# Mutations in a minibinder against a YwpF-like protein

An aspartate, paired with two binder arginines at once, marked the site on the YwpF-like protein of Bacillus oleivorans. It lay on a surface of β-strands that also presented a glutamate, several lysines and a hydrophobic patch. All structures and changes in binding described here were predicted by computation, and none was observed experimentally.

Target sequence: MMKTFKLISFQIIDGETVHDIPLKDGLIINREDVEKRWLIETFIAQEYVGVFEDAFKNGNELFIQVVITRPENDPAPFRATVVKLKKINESYSVLLEGYINKSRNDYAELLLTHLLDKGITGDQLLEAFKTNMVTKPKLPAANKE

Starting binder, 63 residues: MEEELTEEELRELMKKGFEYFRNYQAGFSSSSSSEQILRRLRRFMRVFFLAYKGIDYDFEDVL

The two are predicted to dock like this:
């Protein structure tokens, strides 16, 4: 059964760099088909379109993280291609087709790595981990320095 | 090979899309103007038609 969700946030992962794409609106659809295809729409200001235009022109796959439905939900990793761009007044609707990228994106592992990189250890690490597992803040990509 | 929609097929698919849109729109907590909701509906229906039937239908002057 096809399911539609509000797309809360959208980040492009480029090696060690994370590019946050501010959304005016966002929609993500799980087609729940045998190919496990997702359709993602970002509605964005013109200044953020360039990376999508380049990916579309070159046929490049983007690695992304999205938060779906509620801000407190875990980021979900996708690999996606840009399939359509449409200018609507002063904004753009960018349509992507994507698949869940299942390699190594357990939120708990990312959070622990993040806290250790900040130099948090000992009892402070345990308390920060407990708190952040509840609040689930957005994290940079695992390879970020 | 693209399938053309009959008028009845279009009406039924739009009706299904409105059912999904109602739930999607309910997730927006701030008040929106009628114009904002209509623009959101047009974008939603286009994506819905693509996801549900694989048809890229232009709603710009339809809704």
């Amino acid at each position: 059964m096809m399911k539609t969700f509000k797309l809360i946030s959208f980040q492009i992962i480029d090696g060690e760099t994370v590019h946050d794409i501010p959304l005016k609106d966002g929609l993500i659809i799980n087609r729940e088909d045998v190919e496990k295809r997702w359709l993602i729409e970002t509605f964005i200001a013109q200044e953020y379109v360039g990376v999508f235009e380049d990916a579309f022109k070159n046929g490049n796959e983007l690695f992304i993280q999205v938060v779906i439905t509620r801000p407190e939900n875990d980021p979900a990793p996708f690999r996606a291609t840009v399939v359509k761009l449409k200018k609507i007044n002063e904004s753009y609707s960018v349509l992507l087709e994507g698949y869940i990228n299942k390699s190594r994106n357990d939120y708990a592992e990312l959070l622990l790595t993040h806290l250790l990189d900040k130099g948090i250890t000992g009892d402070q690490l345990l308390e920060a981990f407990k708190t952040n597992m509840v609040t689930k803040p957005k994290l940079p990509a695992a390879n970020k320095e | 090979m693209e399938e053309e929609l009959t008028e009845e097929e279009l009406r039924e698919l739009m009706k299904k899309g409105f059912e999904y849109f109602r739930n999607y729109q309910a997730g927006f907590s701030s008040s929106s103007s009628s114009e904002q909701i209509l623009r959101r509906l047009r974008r939603f229906m286009r994506v819905f038609f693509l996801a549900y039937k694989g048809i890229d239908y232009d709603f710009e002057d339809v809704l």

In the starting design, the binder's first helix laid Tyr20 against target Met2 and Thr4, and Tyr24 against target Phe5, Lys6 and Leu27. Its second helix brought Arg40 and Arg43 to the aspartate, Asp25, and covered the target's hydrophobic Leu27, Ile29, Leu39 and Leu95. Each variant was made from the incumbent, the best design up to that point, and compared with it.

## Arg46Lys and Glu60Leu

Arg46Lys with Glu60Leu was expected to hurt binding severely. Binder Arg46, in the second helix, had sat near the like charge of target Lys86, which the binder's loop residue Glu60 only grazed. The mutations kept a positive charge there and removed a negative one, possibly worsening the repulsion. The variant could not be placed reliably on the target, however, and such marginal contacts did not explain so large a loss.

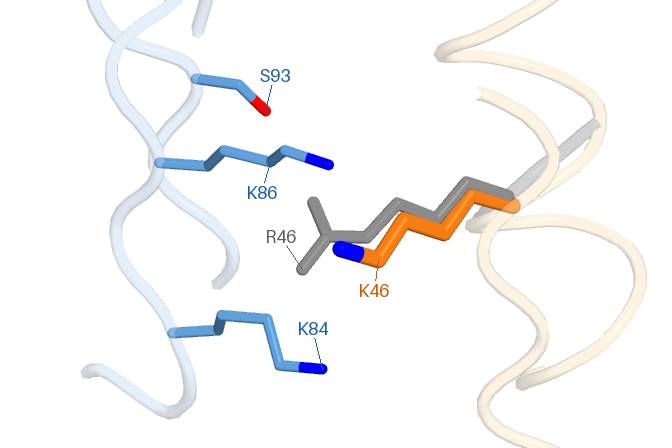
Arg46Lys is shown near target Lys84, Lys86 and Ser93, with the old side chain gray, the new one orange and target residues blue. Each close-up shows one of several predicted models, with close polar atoms joined by dashes; the discussion ignores those that don't recur across predictions.

## Phe28Gln and Phe48Tyr

Combining Phe28Gln and Phe48Tyr was also expected to hurt greatly. Binder Phe28 had rested on target Lys6 and Asp25 from a loop, and Phe48 on target Met2 from the second helix. No dependable bound arrangement emerged. Both replacements were more polar and may have weakened this packing.

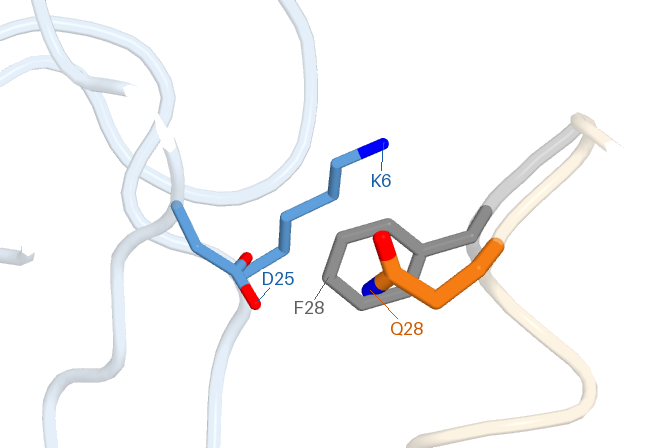
Phe28Gln is shown beside target Lys6 and Asp25.

## Glu2Pro and Tyr52Gln

Glu2Pro and Tyr52Gln together were expected to help, and both entered the incumbent. Binder position 2, in a loop, had no lasting contact with the target before or after. In the second helix, Gln52 lay against target Met2 as the tyrosine had, suggesting that this contact needed no aromatic ring. The contacts did not account for the gain.

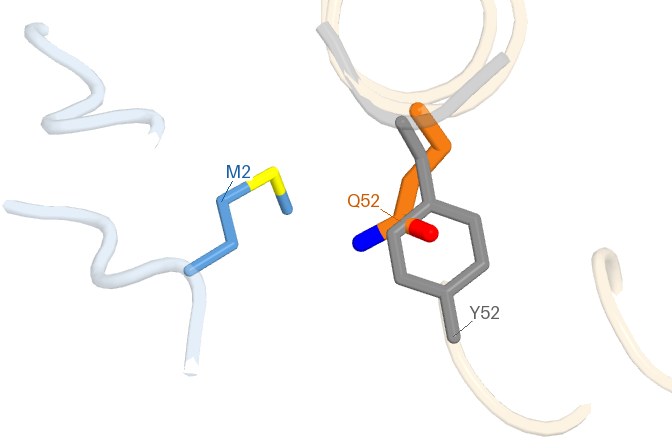
Tyr52Gln is shown with target Met2.

## Phe44Tyr and Asp56Tyr

The pair Phe44Tyr and Asp56Tyr was expected to hurt badly. Binder Phe44, in the second helix, had covered target Thr4 and Leu27, while Asp56, in the following loop, formed a salt bridge with target Lys84. The variant's placement was uncertain. Burying a hydroxyl beside a leucine and removing a charge partner were both plausible costs.

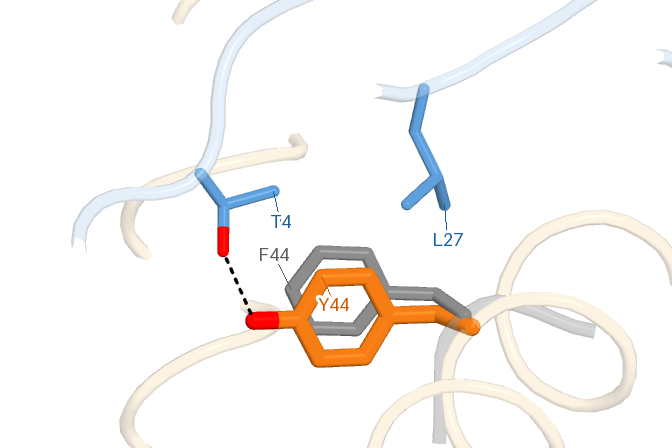
Phe44Tyr appears next to target Thr4 and Leu27.

## Val47Ala and Tyr57Val

Val47Ala with Tyr57Val was expected to help binding, and both were carried forward. In the second helix, Val47 had pressed against target Leu27, Leu39, Glu41 and Leu95, whereas alanine only brushed the hydrophobic patch. Binder Ala51 gained contact with target Leu39, and binder Leu50 lost contact with target Lys84. The smaller side chain may have let the helix settle differently. Loop position 57 made no stable contact in either form, although an indirect contribution remained possible.

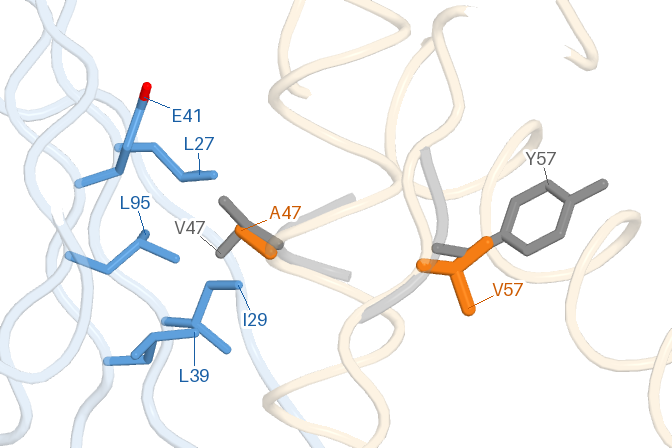
Val47Ala and Tyr57Val are shown with target Leu27, Ile29, Leu39, Glu41 and Leu95.

## Arg43Trp and Ala51Gln

Relative to the new incumbent, Arg43Trp plus Ala51Gln was expected to hurt substantially. Binder Arg43 had formed salt bridges with target Asp25 and Glu41 and lain against Phe43 and Ile88. Binder Ala51 had nestled among target Met2, Ile29 and Leu39, its backbone hydrogen-bonded to Arg31. With no trustworthy model of the new complex, either the lost charge or crowding by glutamine could have been responsible.

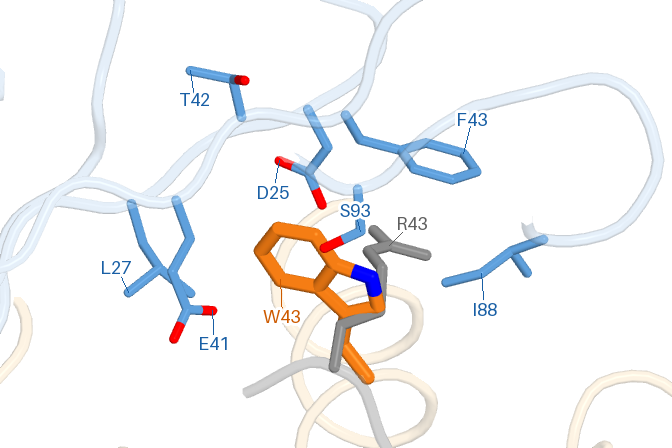
Arg43Trp is shown among target residues including Asp25, Glu41, Phe43 and Ile88.

## Phe28Asp and Arg43Phe

Binding was expected to be hurt sharply by Phe28Asp with Arg43Phe. Both original binder residues had contacted target Asp25. The variant, whose bound position was unresolved, introduced an acid near that aspartate while removing an arginine that offset its charge. This probably made the region electrostatically unfavorable.

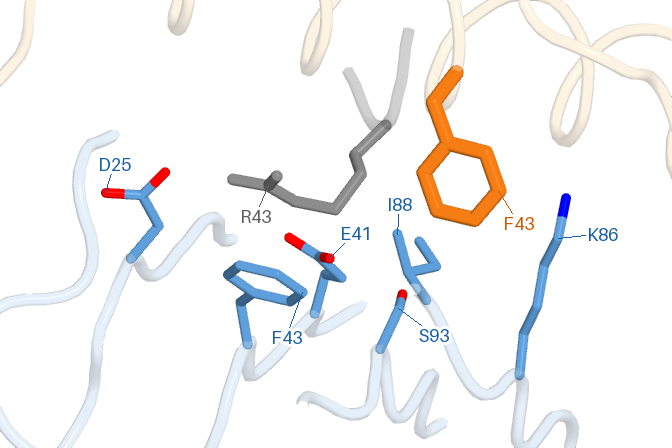
Arg43Phe, overlaid on the earlier design's pose, is shown near target Asp25, Glu41, Phe43 and Ile88.

## Ala51Asp and Asp56Ile

Ala51Asp and Asp56Ile were expected to hurt by a wide margin. The first put a carboxylate where a methyl group had met target Met2, Ile29 and Leu39, and the second removed the salt-bridge partner of target Lys84. No reliable complex was obtained, but stripping water from a charge among nonpolar residues is generally costly and may have contributed.

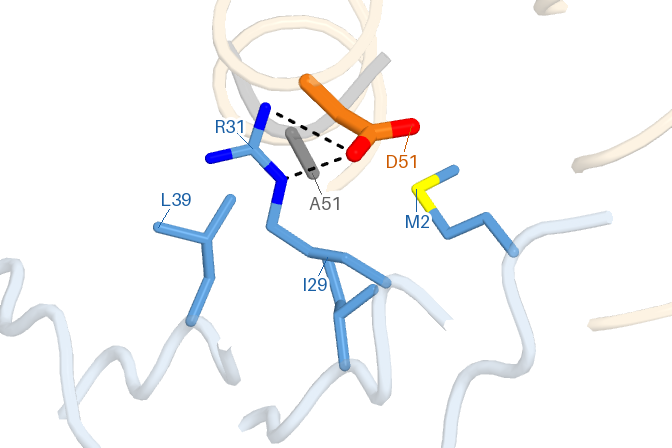
Ala51Asp is shown with target Met2, Ile29, Arg31 and Leu39.

## Arg43Pro and Phe44Trp

The adjacent mutations Arg43Pro and Phe44Trp were expected to hurt severely. Proline could not replace the salt bridges to target Asp25 and Glu41 and, lacking a backbone amide hydrogen, may have distorted the second helix. Tryptophan may also have been too large for the space over target Thr4 and Leu27. The new contacts could not be established.

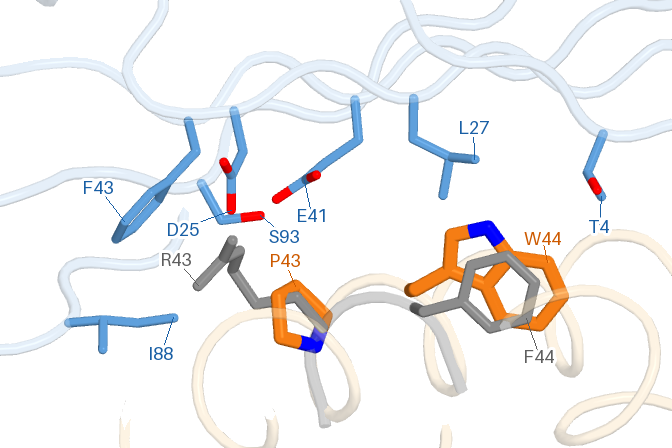
Arg43Pro and Phe44Trp, laid onto the earlier pose, appear with target Thr4, Asp25, Leu27 and Glu41.

## Ala51Tyr and Glu60Asp

Introduced together, Ala51Tyr and Glu60Asp were expected to hurt heavily. Tyrosine required much more room than alanine had occupied beside target Met2, Ile29 and Leu39. Binder Glu60 had only skimmed target Lys86 and Ile88, and aspartate preserved its charge. Crowding at position 51 was a reasonable inference, but the mutations were not separated and the variant had no clear placement.

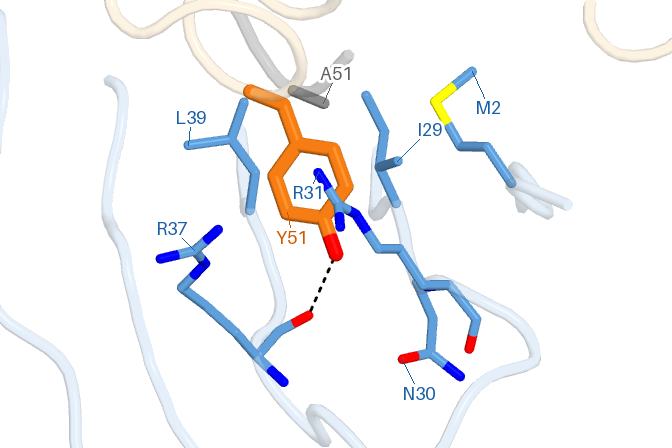
Ala51Tyr is shown among target residues including Met2, Ile29, Arg31 and Leu39.

## Tyr24Trp and Asp58Trp

Two tryptophan substitutions, Tyr24Trp and Asp58Trp, were expected to hurt greatly. Binder Tyr24 had fitted against target Phe5, Lys6 and Leu27 and hydrogen-bonded to the backbone of Gly26. The binder's loop residue Asp58 had formed a salt bridge with target Lys86. Tryptophan offered neither the hydroxyl nor the charge, which may explain why no convincing complex was found.

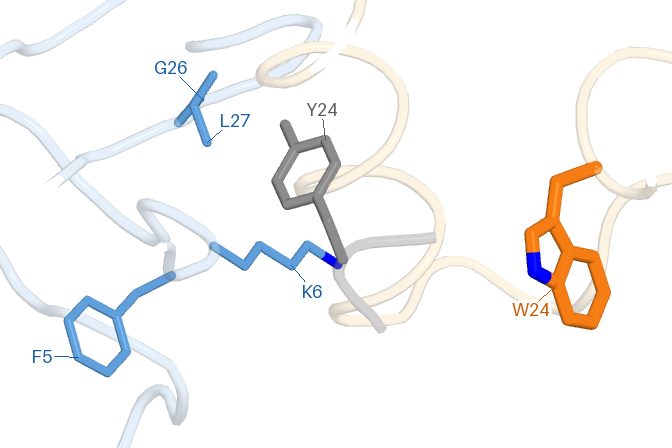
Tyr24Trp, superimposed on the earlier pose, is shown with target Phe5, Lys6, Gly26 and Leu27.

## Tyr24Ala and Ala51Ser

Tyr24Ala with Ala51Ser was likewise expected to hurt badly. Alanine removed both the ring that had lain against the target's strands and the hydroxyl that could reach target Gly26. Serine added little bulk but brought a polar group toward target Ile29 and Leu39. Either change could have mattered, and the binding geometry remained undefined.

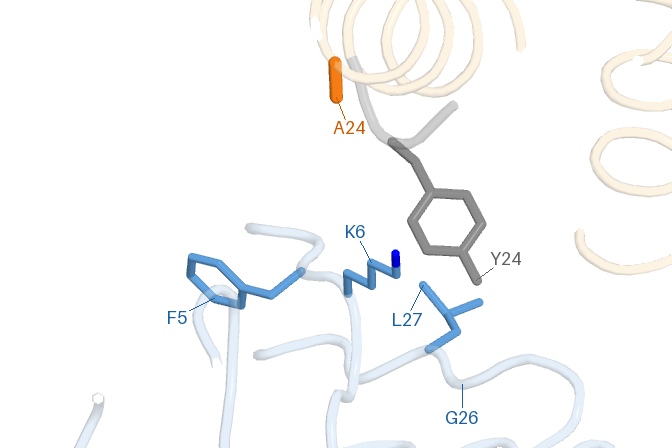
Tyr24Ala is shown in the earlier design's pose beside target Phe5, Lys6, Gly26 and Leu27.

## Ala51Trp and Asp56Trp

The combination of Ala51Trp and Asp56Trp was expected to hurt severely. It put the largest side chain where alanine had sat against target Ile29 and Leu39, and again removed the acid facing target Lys84. Steric conflict and lost charge pairing were possible causes, though the variant could not be positioned with confidence.

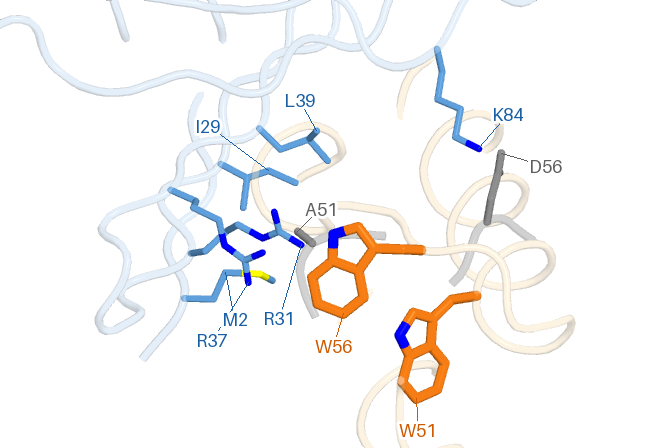
Ala51Trp and Asp56Trp, overlaid on the earlier pose, appear with target Met2, Ile29, Leu39 and Lys84.

## Arg39Gln and Leu50Ile

Arg39Gln and Leu50Ile, both in the second helix, were expected to help and joined the incumbent. Arg39 had made only glancing contact with target Asn89, whereas Gln39 rested on target Ile88. Ile50 kept leucine's contact with target Leu39 and its backbone hydrogen bond to target Arg31. Elsewhere, binder Arg43 added packing against target Asp25, and binder Ala51 lost its contact with Leu39. A closer fit around Ile88 and Asp25 may have supplied the benefit, but neither mutation was tested alone.

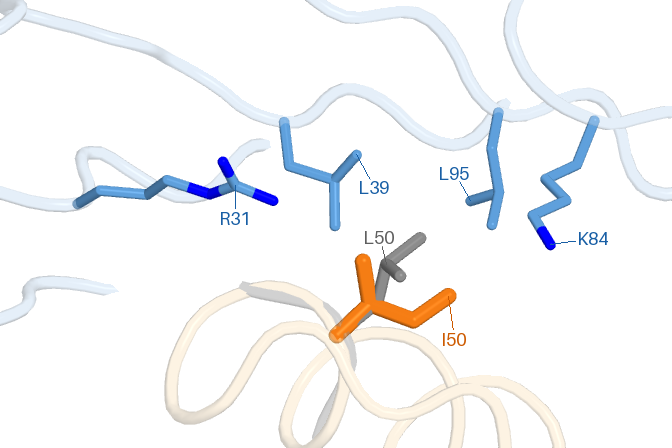
Leu50Ile is shown with target Arg31, Leu39, Lys84 and Leu95.

## Arg43Asn and Arg46Ile

Replacing two arginines, through Arg43Asn and Arg46Ile, was expected to hurt substantially. Short, neutral asparagine could not reproduce the salt bridges to target Asp25 and Glu41. Isoleucine removed a like charge near target Lys86, although Arg46 had also leaned on that lysine. Any relief of repulsion was apparently outweighed, and no well-defined complex resulted.

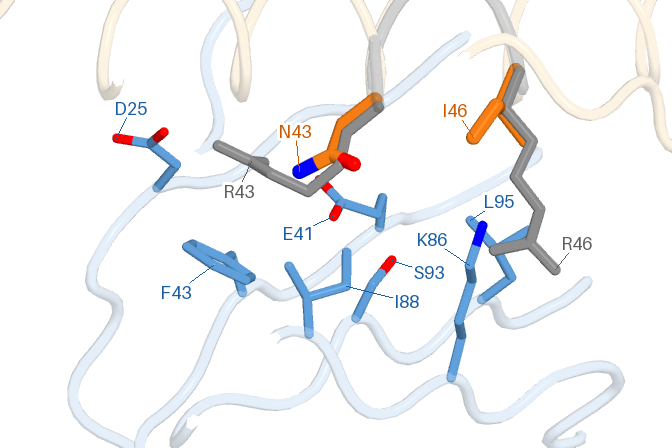
Arg43Asn and Arg46Ile, laid onto the earlier pose, are shown near target Asp25, Glu41, Lys86 and Ile88.

## Glu8Lys and Phe28Tyr

Glu8Lys with Phe28Tyr was expected to leave binding about the same, so the incumbent was retained. Binder position 8, in the first helix, made no persistent target contact with either charge. Tyr28 preserved the ring's packing against target Lys6 and Asp25 and added a hydrogen bond to the Gly26 backbone. That bond may only have repaid the cost of taking the hydroxyl out of water.

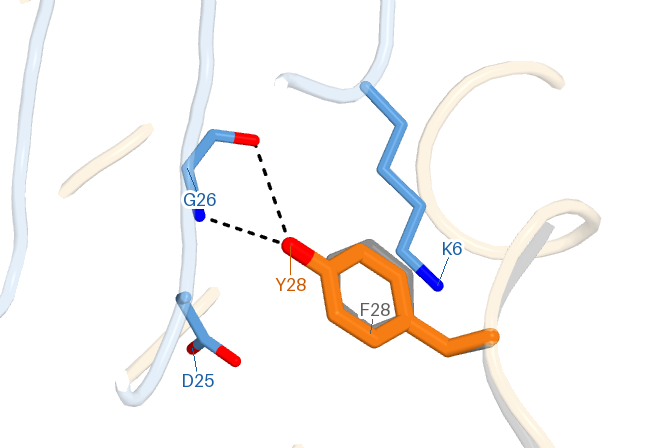
Phe28Tyr is shown beside target Lys6, Asp25 and Gly26.

## Tyr24Thr and Arg43Ile

Tyr24Thr plus Arg43Ile was expected to hurt greatly. Threonine was probably too short to reach target Gly26 or cover Phe5, Lys6 and Leu27, and isoleucine had no charge for target Asp25 and Glu41. Both are also β-branched, a shape generally less suited to helices. The prediction gave no dependable new contacts.

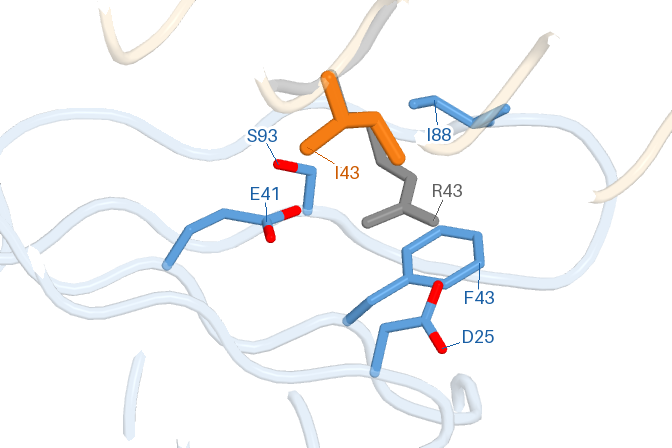
Arg43Ile, superimposed on the earlier pose, appears with target Asp25, Glu41, Phe43 and Ile88.

## Gly27Glu and Phe28Tyr

Gly27Glu and Phe28Tyr together were expected neither to help nor to hurt appreciably, and were not kept. At the end of the first helix, Glu27 retained glycine's backbone hydrogen bond to target Lys6 and added packing against it, without forming a salt bridge. Tyr28 again kept the ring contacts and bonded to the backbone of target Gly26. The extra contacts brought no evident advantage.

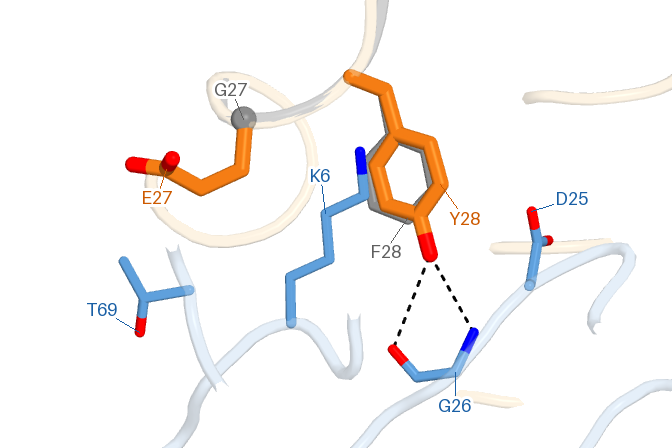
Phe28Tyr and Gly27Glu are shown with target Lys6, Asp25, Gly26 and Thr69.

## The resulting design and the target's preferences

Best design overall: MPEELTEEELRELMKKGFEYFRNYQAGFSSSSSSEQILQRLRRFMRAFFIAQKGIDVDFEDVL

This binder carried Glu2Pro, Arg39Gln, Val47Ala, Leu50Ile, Tyr52Gln and Tyr57Val. Together they were expected to help binding greatly relative to the start, and the interface was modelled with confidence.

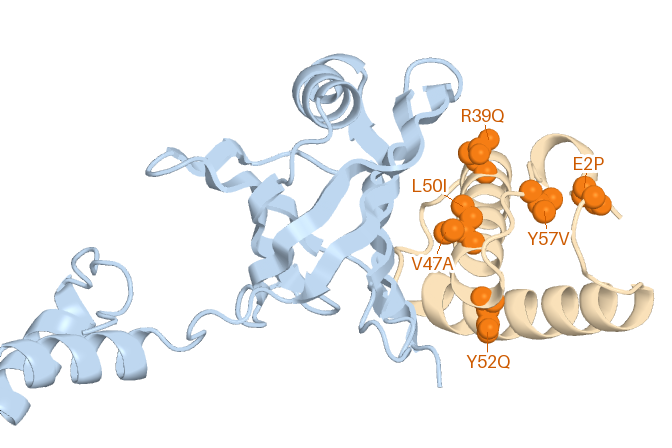
The final complex is shown with the target pale blue, the binder pale orange and side chains that differ from the start as orange spheres.

Because mutations came in pairs, preferences at single positions remained inferences. The predictions favored matching the target's charges, with binder Arg43 bridging target Asp25 and Glu41, and binder Asp56 and Asp58 facing target Lys84 and Lys86. They also favored particular rings on the binder: tyrosine at 24 for packing and a hydrogen bond to the target backbone, phenylalanine at 44 over target Leu27, and either ring at 28. Binder Tyr20 and Arg40 held their contacts but were never varied, while Arg46 and Phe48 were replaced only in unfavorable pairs.

Over the hydrophobic patch, the favored binder had small alanines at 47 and 51 and an aliphatic residue at 50, flanked by glutamines at 39 and 52 against target Ile88 and Met2. The predictions argued against removing the salt-bridging charges, replacing Tyr24, enlarging Phe44, giving up the ring at 28, or putting anything larger or more polar than alanine at 51.